Nanobody design against an Actinomycetes short-chain dehydrogenase/reductase (SDR)

Target SDR: MSELLDFTGKVVLITGGATGIGRATALAFAQQGARVVVGDVDDRAAETVRLIEESGGTALFVRTDVTSAADVQQLVRTTVDTYGGLHVAFNNAGILPPTGPLAEQSEDDFDRTIAVDLKGVFLALKYEIEHMAAAGGGSIINTASVAGVIADPGMAPYVAAKHGVVGLTRAAAIDYAAAGVRVNALAPGLVDTPMTKVWQEDAEIWDAVAASNGFHRAAAPEEIAGTVLFLASDLASFTTGTVVTADAGQTAH

Starting nanobody, numbered sequentially along the chain: QVQLVESGGGLVQAGDSLRLSCAASGRDLEYYTFAWFRQAPGKEREFVAAINWEFGSTYYADSVRGRFTISKDNAKNTVNLRMNSLKSEDTAIYYCAAMPEGLGLDWNNPKDYRYWGQGTQVTVSS

Computed backbone of the complex, before any changes:
């Protein structure tokens, strides 16, 4: 990455940074000079920090349940206290509920999905914006999904939560544009993660899933991280309130 | 790959209880839903109960709701079916099965399950 994507002096907060897209994005920001804070319930986030530190970067893991307002508030406070600011936030924590027809979905599964995938993003936005608006601006990227712009069979609670993330993104962008806070959603398609590696073990499933996009493959997590870096950067200075798909054309038709 | 081995079948009297166990081995079990299906002689394989590993969510066929309980044991990597108040209609071969999550697959459809055990016979005499 060139000086156009230089994050030296920037403080970046990432939720859901223990594996997958979140880990790859944390590594990418650190490689570009950012100091990175990772919030996660999964202790593998310590590995993400260790990888950053082994490469000469600066990072911190804060154990965080994004459904807890107290945890999220403490995550932002610790970020600001430790590194002196907060310039970029990547709200990426999420879970995928059991699939099945909508009428067969339990209320408990629905509530848990909403709490993590939607309310967790709301809580993160709340405390990140509280700081950024007072500090003169910032950039926030929320992980939606292709499920935030279309629907697949059997995924109603997840689809609802991810569409809600797009709604929160638009609302926050409108409310805080004058304060210099940009807010955008990322809608990834098929990405090579621990979850999708399970699908790869069945060739029939994998052939069907990969055929659903124009590149006929999963993205490496690093390919998604590049879109996050762009949205975080001054190259995106006029971009706010939008949903950026990184889905190899899956939703373009 | 997930490998599944059932145990606990046998002959019991109507009204008795029985516990089936399914030992699951393989990587990344948290990304699967596990289920019990059964097949009586001359009938199609039918759904009995399912449990999502990560969420712990459980699902039951109407014919067994209130009598059967599906559970998991994280330490032993087992999926268990406690069957109470057994009836002669419960006589069948019981199969443990697993399906990957995140694909919109239907937890009550046997065609959506990719891994199957060899089955264990349950016979309920009157």
């Amino acid at each position: 990455m060139s000086e156009l994507l230089d994050f030296t002096g920037k403080v970046v907060l990432i939720t859901g940074g223990a594996t997958g897209i979140g880990r790859a994005t944390a590594l990418a920001f650190a490689q570009q000079g950012a100091r990175v804070v990772v919030g996660d319930v999964d202790d593998r986030a310590a590995e993400t920090v260790r990888l950053i530190e082994e490469s000469g970067g600066t990072a911190l893991f804060v154990r965080t349940d994004v459904t807890s307002a107290a945890d999220v508030q403490q995550l932002v406070r610790t970020t600001v206290d430790t590194y002196g600011g907060l310039h970029v936030a990547f709200n990426n924590a999420g879970i995928l509920p059991p699939t099945g027809p909508l009428a067969e979905q339990s209320e408990d599964d629905f509530d848990r999905t909403i709490a993590v995938d939607l309310k967790g993003v709301f809580l993160a936005l709340k405390y990140e914006i509280e700081h950024m608006a007072a500090a003169g601006g910032g950039s926030i990227i929320n992980t939606a999904s292709v499920a935030g712009v279309i629907a697949d069979p059997g995924m109603a609670p997840y689809v609802a939560a991810k569409h809600g993330v797009v709604g929160l993104t638009r609302a926050a962008a409108i409310d805080y544009a004058a304060a210099g806070v940009r807010v955008n959603a990322l809608a990834p398609g098929l990405v090579d993660t621990p979850m999708t590696k399970v699908w790869q073990e069945d060739a029939e499933i994998w052939d069907a899933v990969a055929a659903s996009n124009g590149f006929h493959r999963a993205a490496a997590p690093e390919e998604i991280a590049g879109t996050v870096l762009f949205l975080a950067s001054d190259l995106a200075s006029f971009t706010t309130g939008t949903v950026v798909t990184a889905d190899a054309g899956q939703t373009a038709h | 790959q997930v490998q599944l081995v059932e145990s606990g079948g046998g002959l019991v009297q109507a009204g008795d209880s029985l516990r089936l166990s399914c030992a699951a081995s393989g990587r990344d079990l948290e990304y699967y839903t596990f289920a019990w299906f059964r097949q009586a002689p001359g009938k199609e394989r039918e759904f009995v109960a399912a449990i999502n590993w990560e969420f712990g969510s459980t699902y039951y066929a109407d014919s067994v709701r209130g009598r059967f309980t599906i559970s998991k044991d994280n330490a032993k990597n087992t999926v268990n079916l406690r069957m109470n108040s057994l009836k002669s209609e419960d006589t069948a071969i019981y199969y443990c099965a697993a399906m990957p999550e995140g694909l919109g697959l239907d937890w009550n459809n046997p065609k959506d399950y990719r891994y199957w055990g060899q089955g264990t016979q349950v016979t309920v005499s009157s």

All structures and binding effects described here were predicted by a model, not measured in a laboratory.

Round 1 tried L103D in CDR3 of the starting design, the initial template. Leu103 had rested against the target's Trp199 and Ile205. The replacement was predicted to weaken binding greatly, and the variant could not be placed reliably on the target. A carboxylate probably loses too much hydration beside such nonpolar side chains.

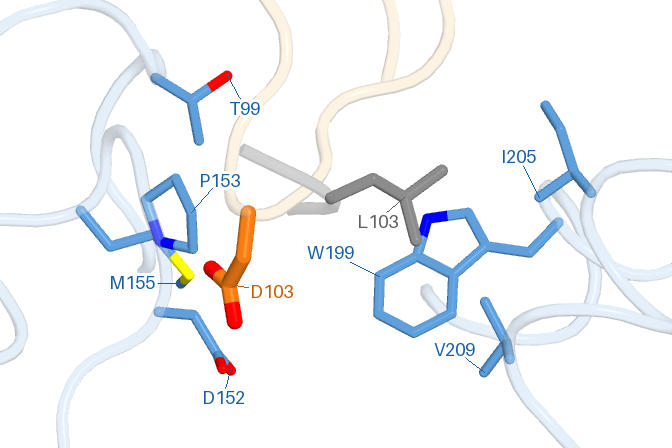
L103D overlaid on the earlier design's pose near target Trp199 and Ile205, with the old side chain gray, the new one orange and target residues blue. Each close-up shows one of several predicted models, with close polar atoms joined by dashes; the discussion ignores those that don't recur across predictions.

Round 2 made F55W in CDR2, where Phe55 lay against target Ile95 through Pro98, Asp109 and Arg112. This ranked higher and became the template. Trp55 kept those neighbors and added a hydrogen bond to the target's Leu96 backbone. The larger indole ring, with an NH that phenylalanine lacks, likely suited this mix of nonpolar surface and exposed backbone.

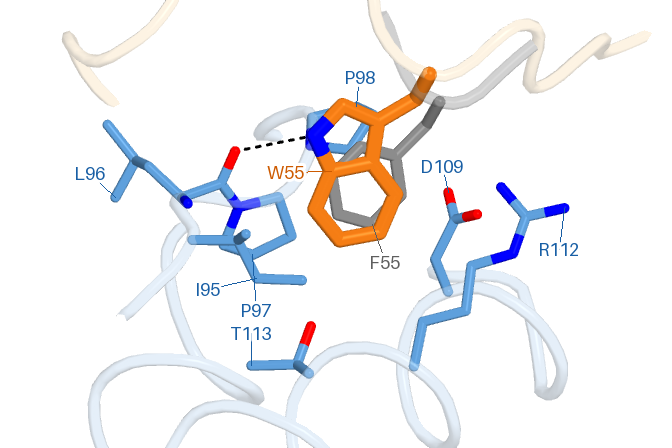
F55W beside target Ile95 through Pro98, Asp109 and Arg112.

In round 3, W55G removed that ring from the same patch. The modelled interaction got weaker, so tryptophan stayed. Gly55 only grazed target Arg112, and the binder's Glu101 lost its hold on target Pro98 and Thr99, suggesting that the ring also steadied nearby contacts.

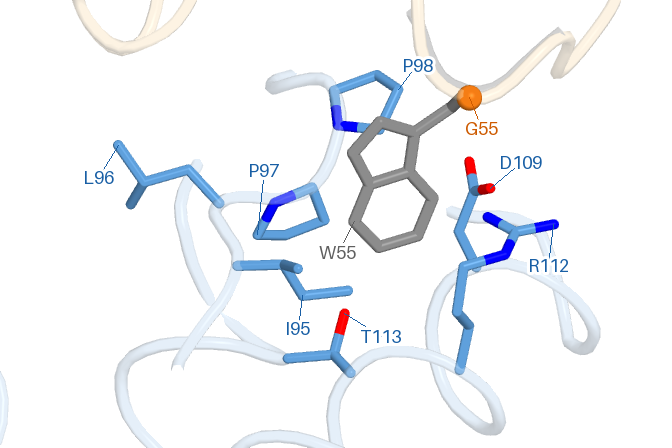
W55G with target Leu96, Pro98 and Arg112.

Round 4 combined E101R+D106Y in CDR3. Glu101 had touched target Pro98 and hydrogen-bonded to Thr99 and, through its backbone, Trp199. Asp106 had sat near the target's similarly charged Glu104. Predicted affinity was higher, and both were carried forward. Arg101 stretched along target Leu96 through Pro98 and bonded to the Leu96 backbone. Tyr106 covered target Gly100, Pro101, Pro153 and Gly154, bonding to the Gly154 backbone. Relief of charge repulsion and added packing could both have helped, but neither replacement was tested alone.

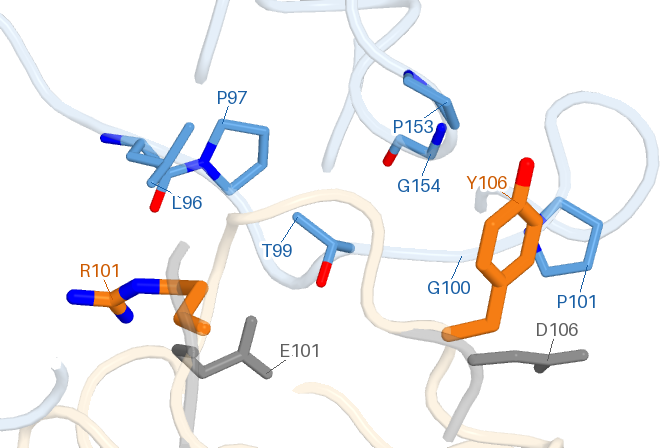
E101R+D106Y among target Leu96, Pro97, Pro101, Pro153 and Gly154.

G104I+Y106F followed in round 5. The binder's Gly104 had just brushed target Pro153, while Tyr106 held the bond to Gly154. The pair ranked lower and was dropped. Ile104 hardly reached target Ala208, and Phe106 kept the ring contacts without the hydrogen bond. Either the missing hydroxyl or a bulky residue in place of a flexible glycine could have been responsible.

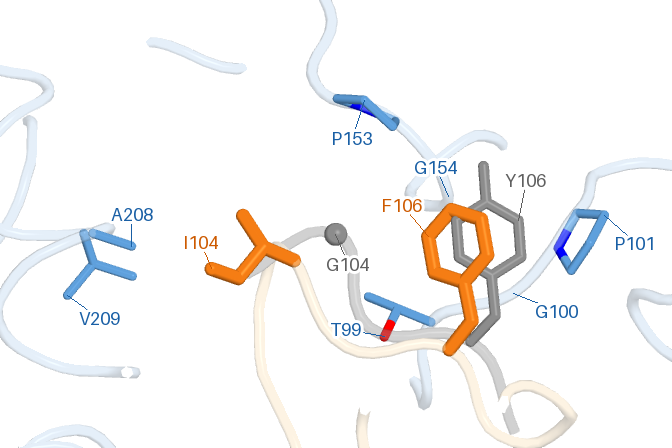
G104I+Y106F near target Pro101, Pro153, Gly154 and Ala208.

Round 6 introduced G102R+L105H+N108M. The backbones of Gly102 and Leu105 had bonded to target Thr99, and Asn108 had touched target Pro101. Predicted affinity was far lower, leaving the template unchanged. Those contacts survived, and Arg102 reached target Trp199 and Ile205. However, the binder's Tyr106 lost its bond to Gly154, and its Trp107 lost a backbone bond to Thr99. Together the replacements seem to have disturbed the loop's fit.

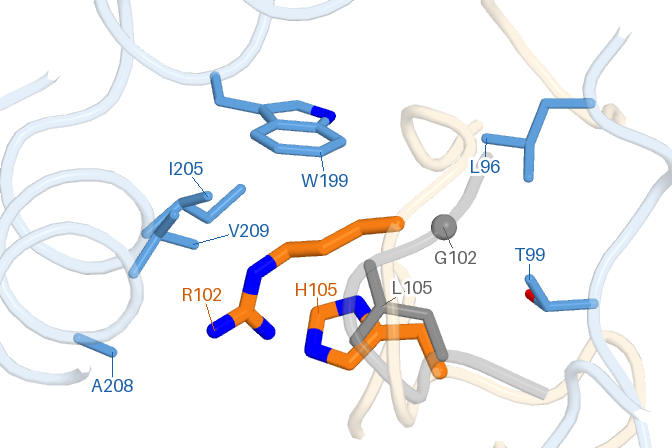
G102R and L105H near target Thr99, Trp199 and Ile205.

Round 7 tested P100W at a CDR3 proline that leaned on target Trp199 and Ile205. It was predicted to be harmful and was not kept. Trp100 added contacts with target Val198 and Asp202, including a bond to the Val198 backbone, but the binder's Leu103 left Ile205 and its Arg114 lost a salt bridge to target Glu204. The big ring may have gained its contacts at its neighbors' expense.

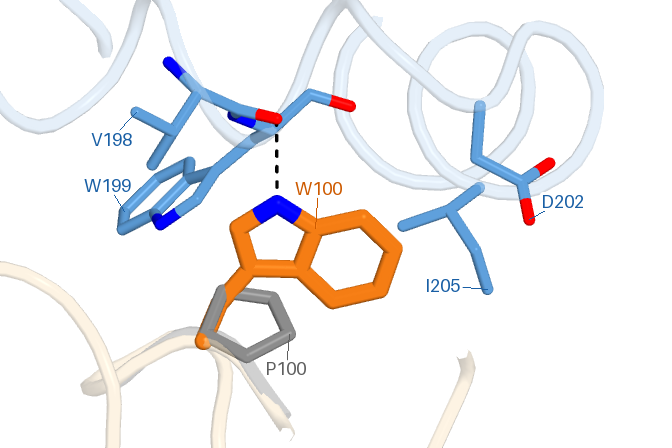
W100 from the P100W replacement beside target Val198, Trp199, Asp202 and Ile205.

W107Y was the replacement in round 8. Trp107 had spanned target Pro98 through Pro101, Glu104 and Gln105, with a backbone bond to Thr99. Modelled binding weakened, and the template stood. Tyr107 made only a hydrogen bond to the target's Glu104 backbone, so the smaller ring apparently could not cover the same surface.

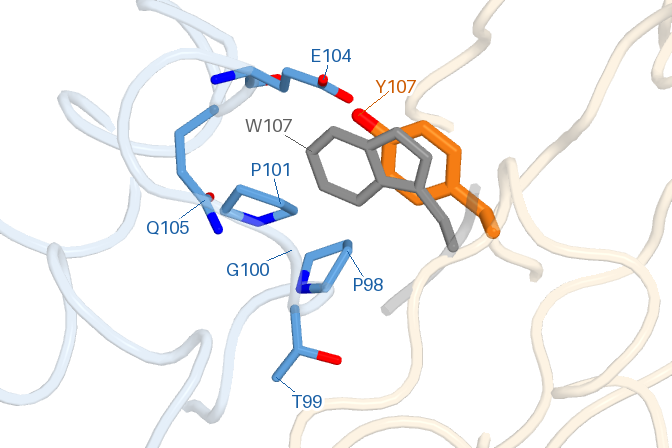
W107Y against target Pro98 through Pro101, Glu104 and Gln105.

Round 9 turned to N108H, where the asparagine touched target Pro101. The variant ranked lower and was set aside. His108 found no lasting partner, and the binder's Tyr106 lost its contacts with target Pro153 and Gly154's hydrogen bond. Asparagine may have helped position this stretch of CDR3.

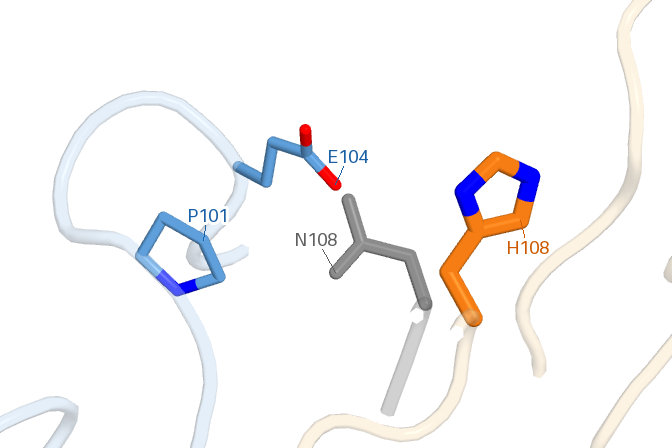
N108H near target Pro101 and Glu104.

Round 10 brought N52S+L103V+L105V. Asn52 in CDR2 had touched target Pro98, Leu103 had contacted Trp199, Ile205 and Val209, and the Leu105 backbone had bonded to Thr99. The set was predicted to weaken binding and was discarded. Ser52 and Val105 preserved the old contacts, while Val103 shifted to target Asp152 and Met155, and the binder's Gly104 gained a backbone bond to Pro153. Leaving the nonpolar helix may have cost something, though the blame cannot be assigned to one replacement.

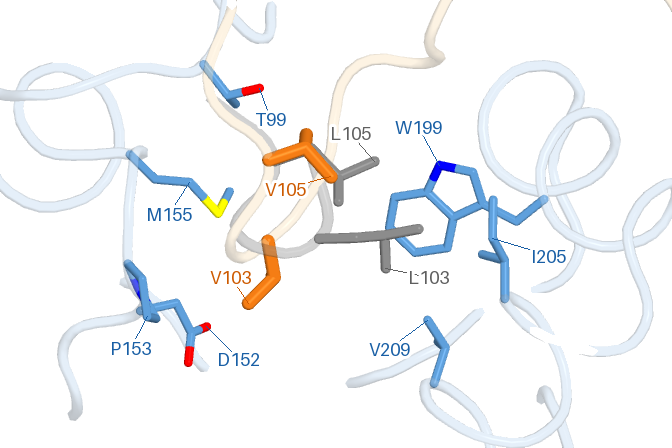
L103V and L105V with target Thr99, Asp152, Met155, Trp199 and Ile205.

Round 11 paired Y32T+G102R. Tyr32 in CDR1 had lain against target Val198, and Gly102 had its backbone bond to Thr99. This ranked far lower and was not adopted. No dependable binding arrangement emerged, so there were no contacts to interpret. Arg102 had now appeared in two large setbacks, which made it suspect, although it was never tried alone.

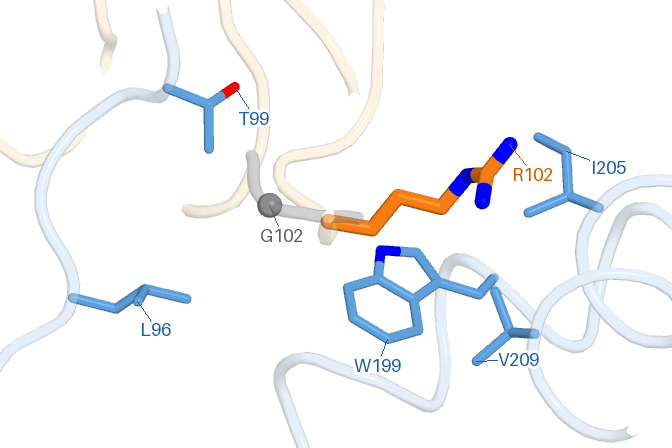
G102R near target Thr99, Trp199 and Ile205.

In round 12, Y106H changed the ring lying between target Pro101 and Pro153 and bonded to Gly154. Predicted affinity fell, so tyrosine remained. His106 kept target Gly100 and Pro101 and bonded to Glu104, but no longer reached Pro153 or Gly154. Together with the phenylalanine variant, this suggested that both tyrosine's length and its hydroxyl mattered.

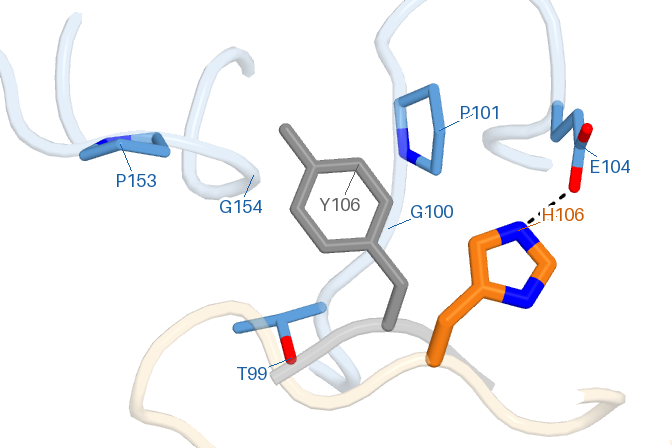
Y106H among target Pro101, Glu104, Pro153 and Gly154.

Round 13 tried L103P at the leucine contacting target Trp199, Ile205 and Val209. It was predicted to strengthen binding and became the template. Pro103 touched target Asp152 and Met155 while retaining Trp199. The binder's Gly104 gained a backbone bond to Pro153, and its Leu105 took over Ile205. Valine had made a similar shift without retaining Trp199, so proline may have fixed a turn that served both surfaces.

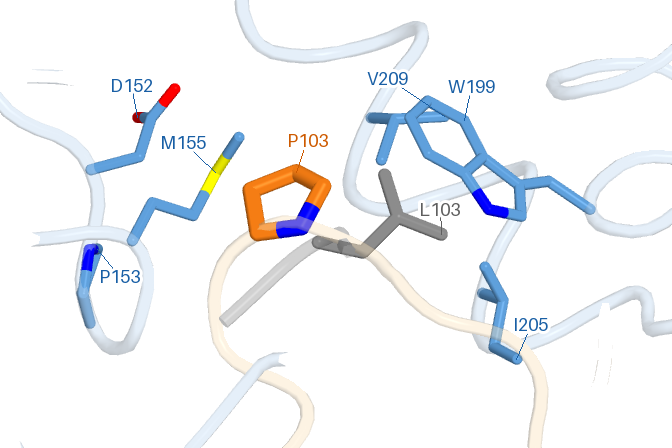
L103P between target Asp152, Met155 and Trp199.

Round 14 combined Y31W+Y59M+G102L. Tyr31 in CDR1 had covered target Pro194, Met195 and Val198, Tyr59 in CDR2 had touched Pro98 and bonded to Asp109, and Gly102 had bonded to Thr99. The modelled interaction got weaker, and none was retained. Trp31 kept the same partners, and Met59 had no stable ones. Leu102 reached target Trp199, Ile205 and Val209 but gave up the Thr99 bond. The lost hydrogen bonds plausibly outweighed the new nonpolar contact.

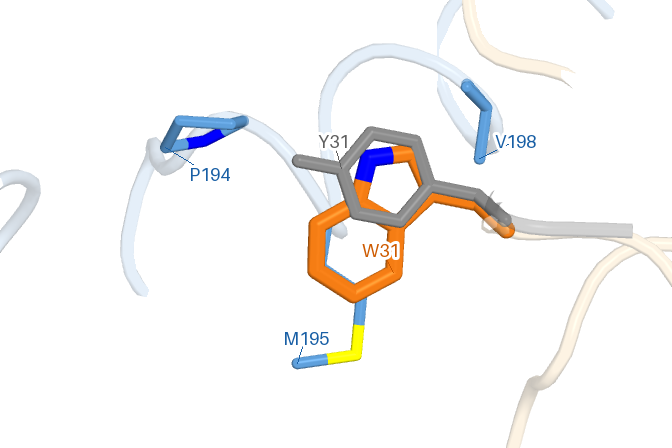
Y31W beside target Pro194, Met195 and Val198.

W55D came in round 15, at the tryptophan spanning target Ile95 through Pro98, Asp109 and Arg112. It was predicted to be very harmful and was rejected. Asp55 formed a salt bridge with Arg112, but sat near the negative Asp109 and abandoned the nonpolar loop. One charge pair was apparently a poor substitute for broad aromatic packing.

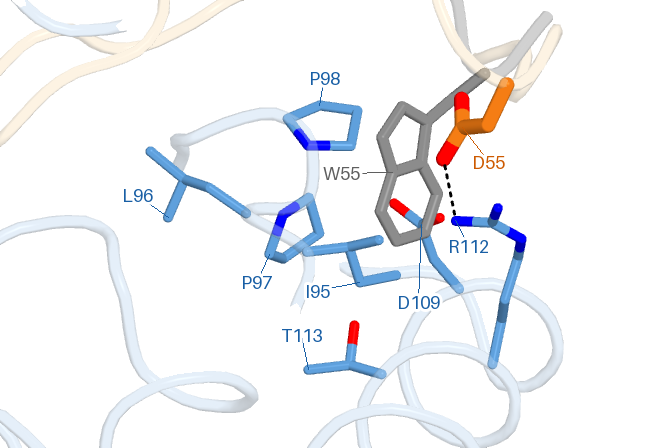
W55D with target Leu96, Pro98, Asp109 and Arg112.

Round 16 made Y31M+N52F+R114P. Tyr31 had contacted target Pro194, Met195 and Val198, and Asn52 had touched Pro98. Arg114 in CDR3 had lain by target Ile205 and formed salt bridges with Asp202 and Glu204. The combination ranked higher and became the template. Met31 kept Met195 and Val198, Phe52 sat against Pro98, and Pro114 only skimmed Asp202 and Ile205. An aromatic ring may have suited Pro98 better than an amide, but the contacts did not readily explain the gain, since the salt bridges and Trp55's bond to Leu96 both disappeared.

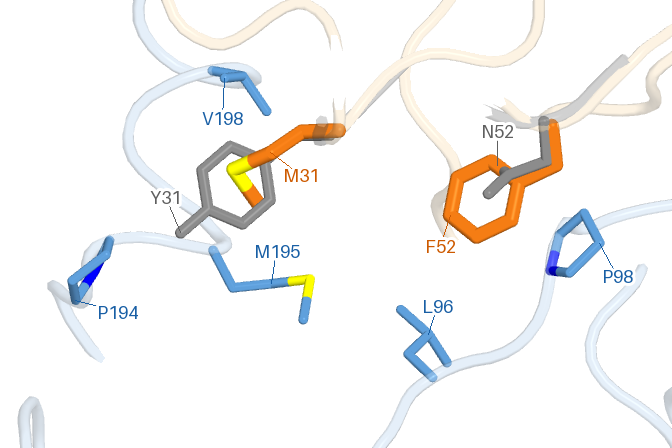
Y31M and N52F with target Pro98, Pro194, Met195 and Val198.

Round 17 tested F52N+W55F+W107Y, changing three rings that all touched target Pro98, with Trp55 extending to Ile95 and Trp107 to Gln105. Predicted affinity was much lower, so the template was kept. Asn52 and Phe55 retained their partners, while Tyr107 bonded to target Thr99 and Glu104 but lost Pro98 and Gln105. Shrinking all three probably thinned the packing around this loop, consistent with the earlier single replacements at 55 and 107.

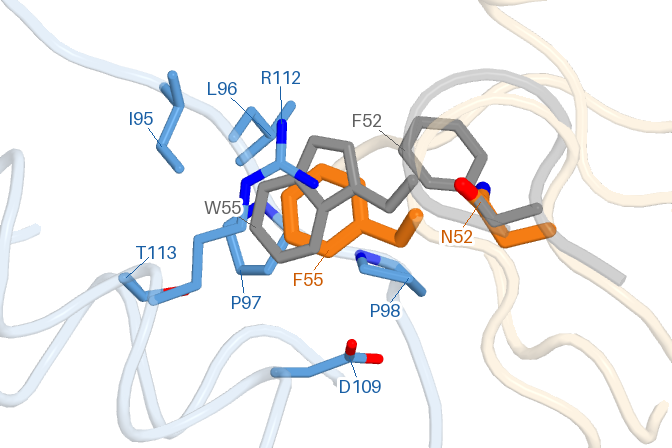
F52N and W55F beside target Ile95 through Pro98, Asp109 and Arg112.

The best design was the one from round 16, carrying Y31M+N52F+F55W+E101R+L103P+D106Y+R114P. It ranked far higher than the start, with a confidently predicted interface.

Final nanobody: QVQLVESGGGLVQAGDSLRLSCAASGRDLEMYTFAWFRQAPGKEREFVAAIFWEWGSTYYADSVRGRFTISKDNAKNTVNLRMNSLKSEDTAIYYCAAMPRGPGLYWNNPKDYPYWGQGTQVTVSS

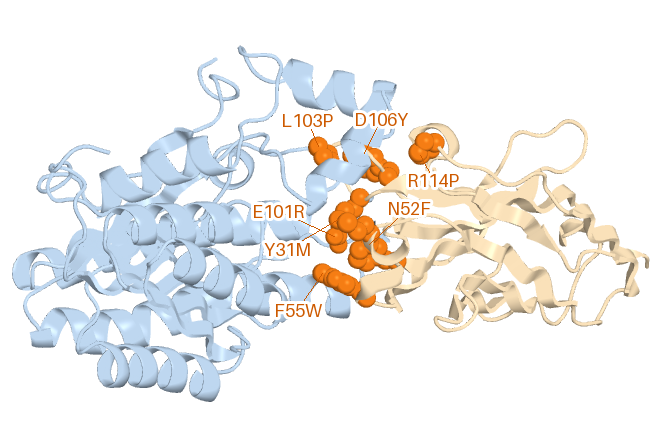
The final complex, with the target pale blue, the binder pale orange and side chains that differ from the start shown as orange spheres.

The predictions favor a binder that wraps the target's proline-rich loop, Ile95 through Pro101, in large aromatic side chains. The clearest preferences were tryptophan at binder positions 55 and 107 and tyrosine at 106, which bridged to target Pro153 and Gly154. Phe52 and Arg101 also lined this loop, though each arrived with other replacements, and the binder's Ser57 and Tyr59 supplied hydrogen bonds to target Asp109.

In CDR3, the predictions favor proline at 100 and 103 beside target Trp199, asparagine at 108, and, less certainly, glycine at 102 and 104, in a loop whose backbone bonds to target Thr99 and Pro153. Met31 and Tyr32 of the binder covered the nonpolar patch around target Val198. The models argue against aspartate at 55 or 103, smaller side chains at 55, 106 or 107, and added bulk at 100 and probably 102. New contacts that displaced existing ones often came with lower predicted affinity, and the Arg114 salt bridges appeared dispensable.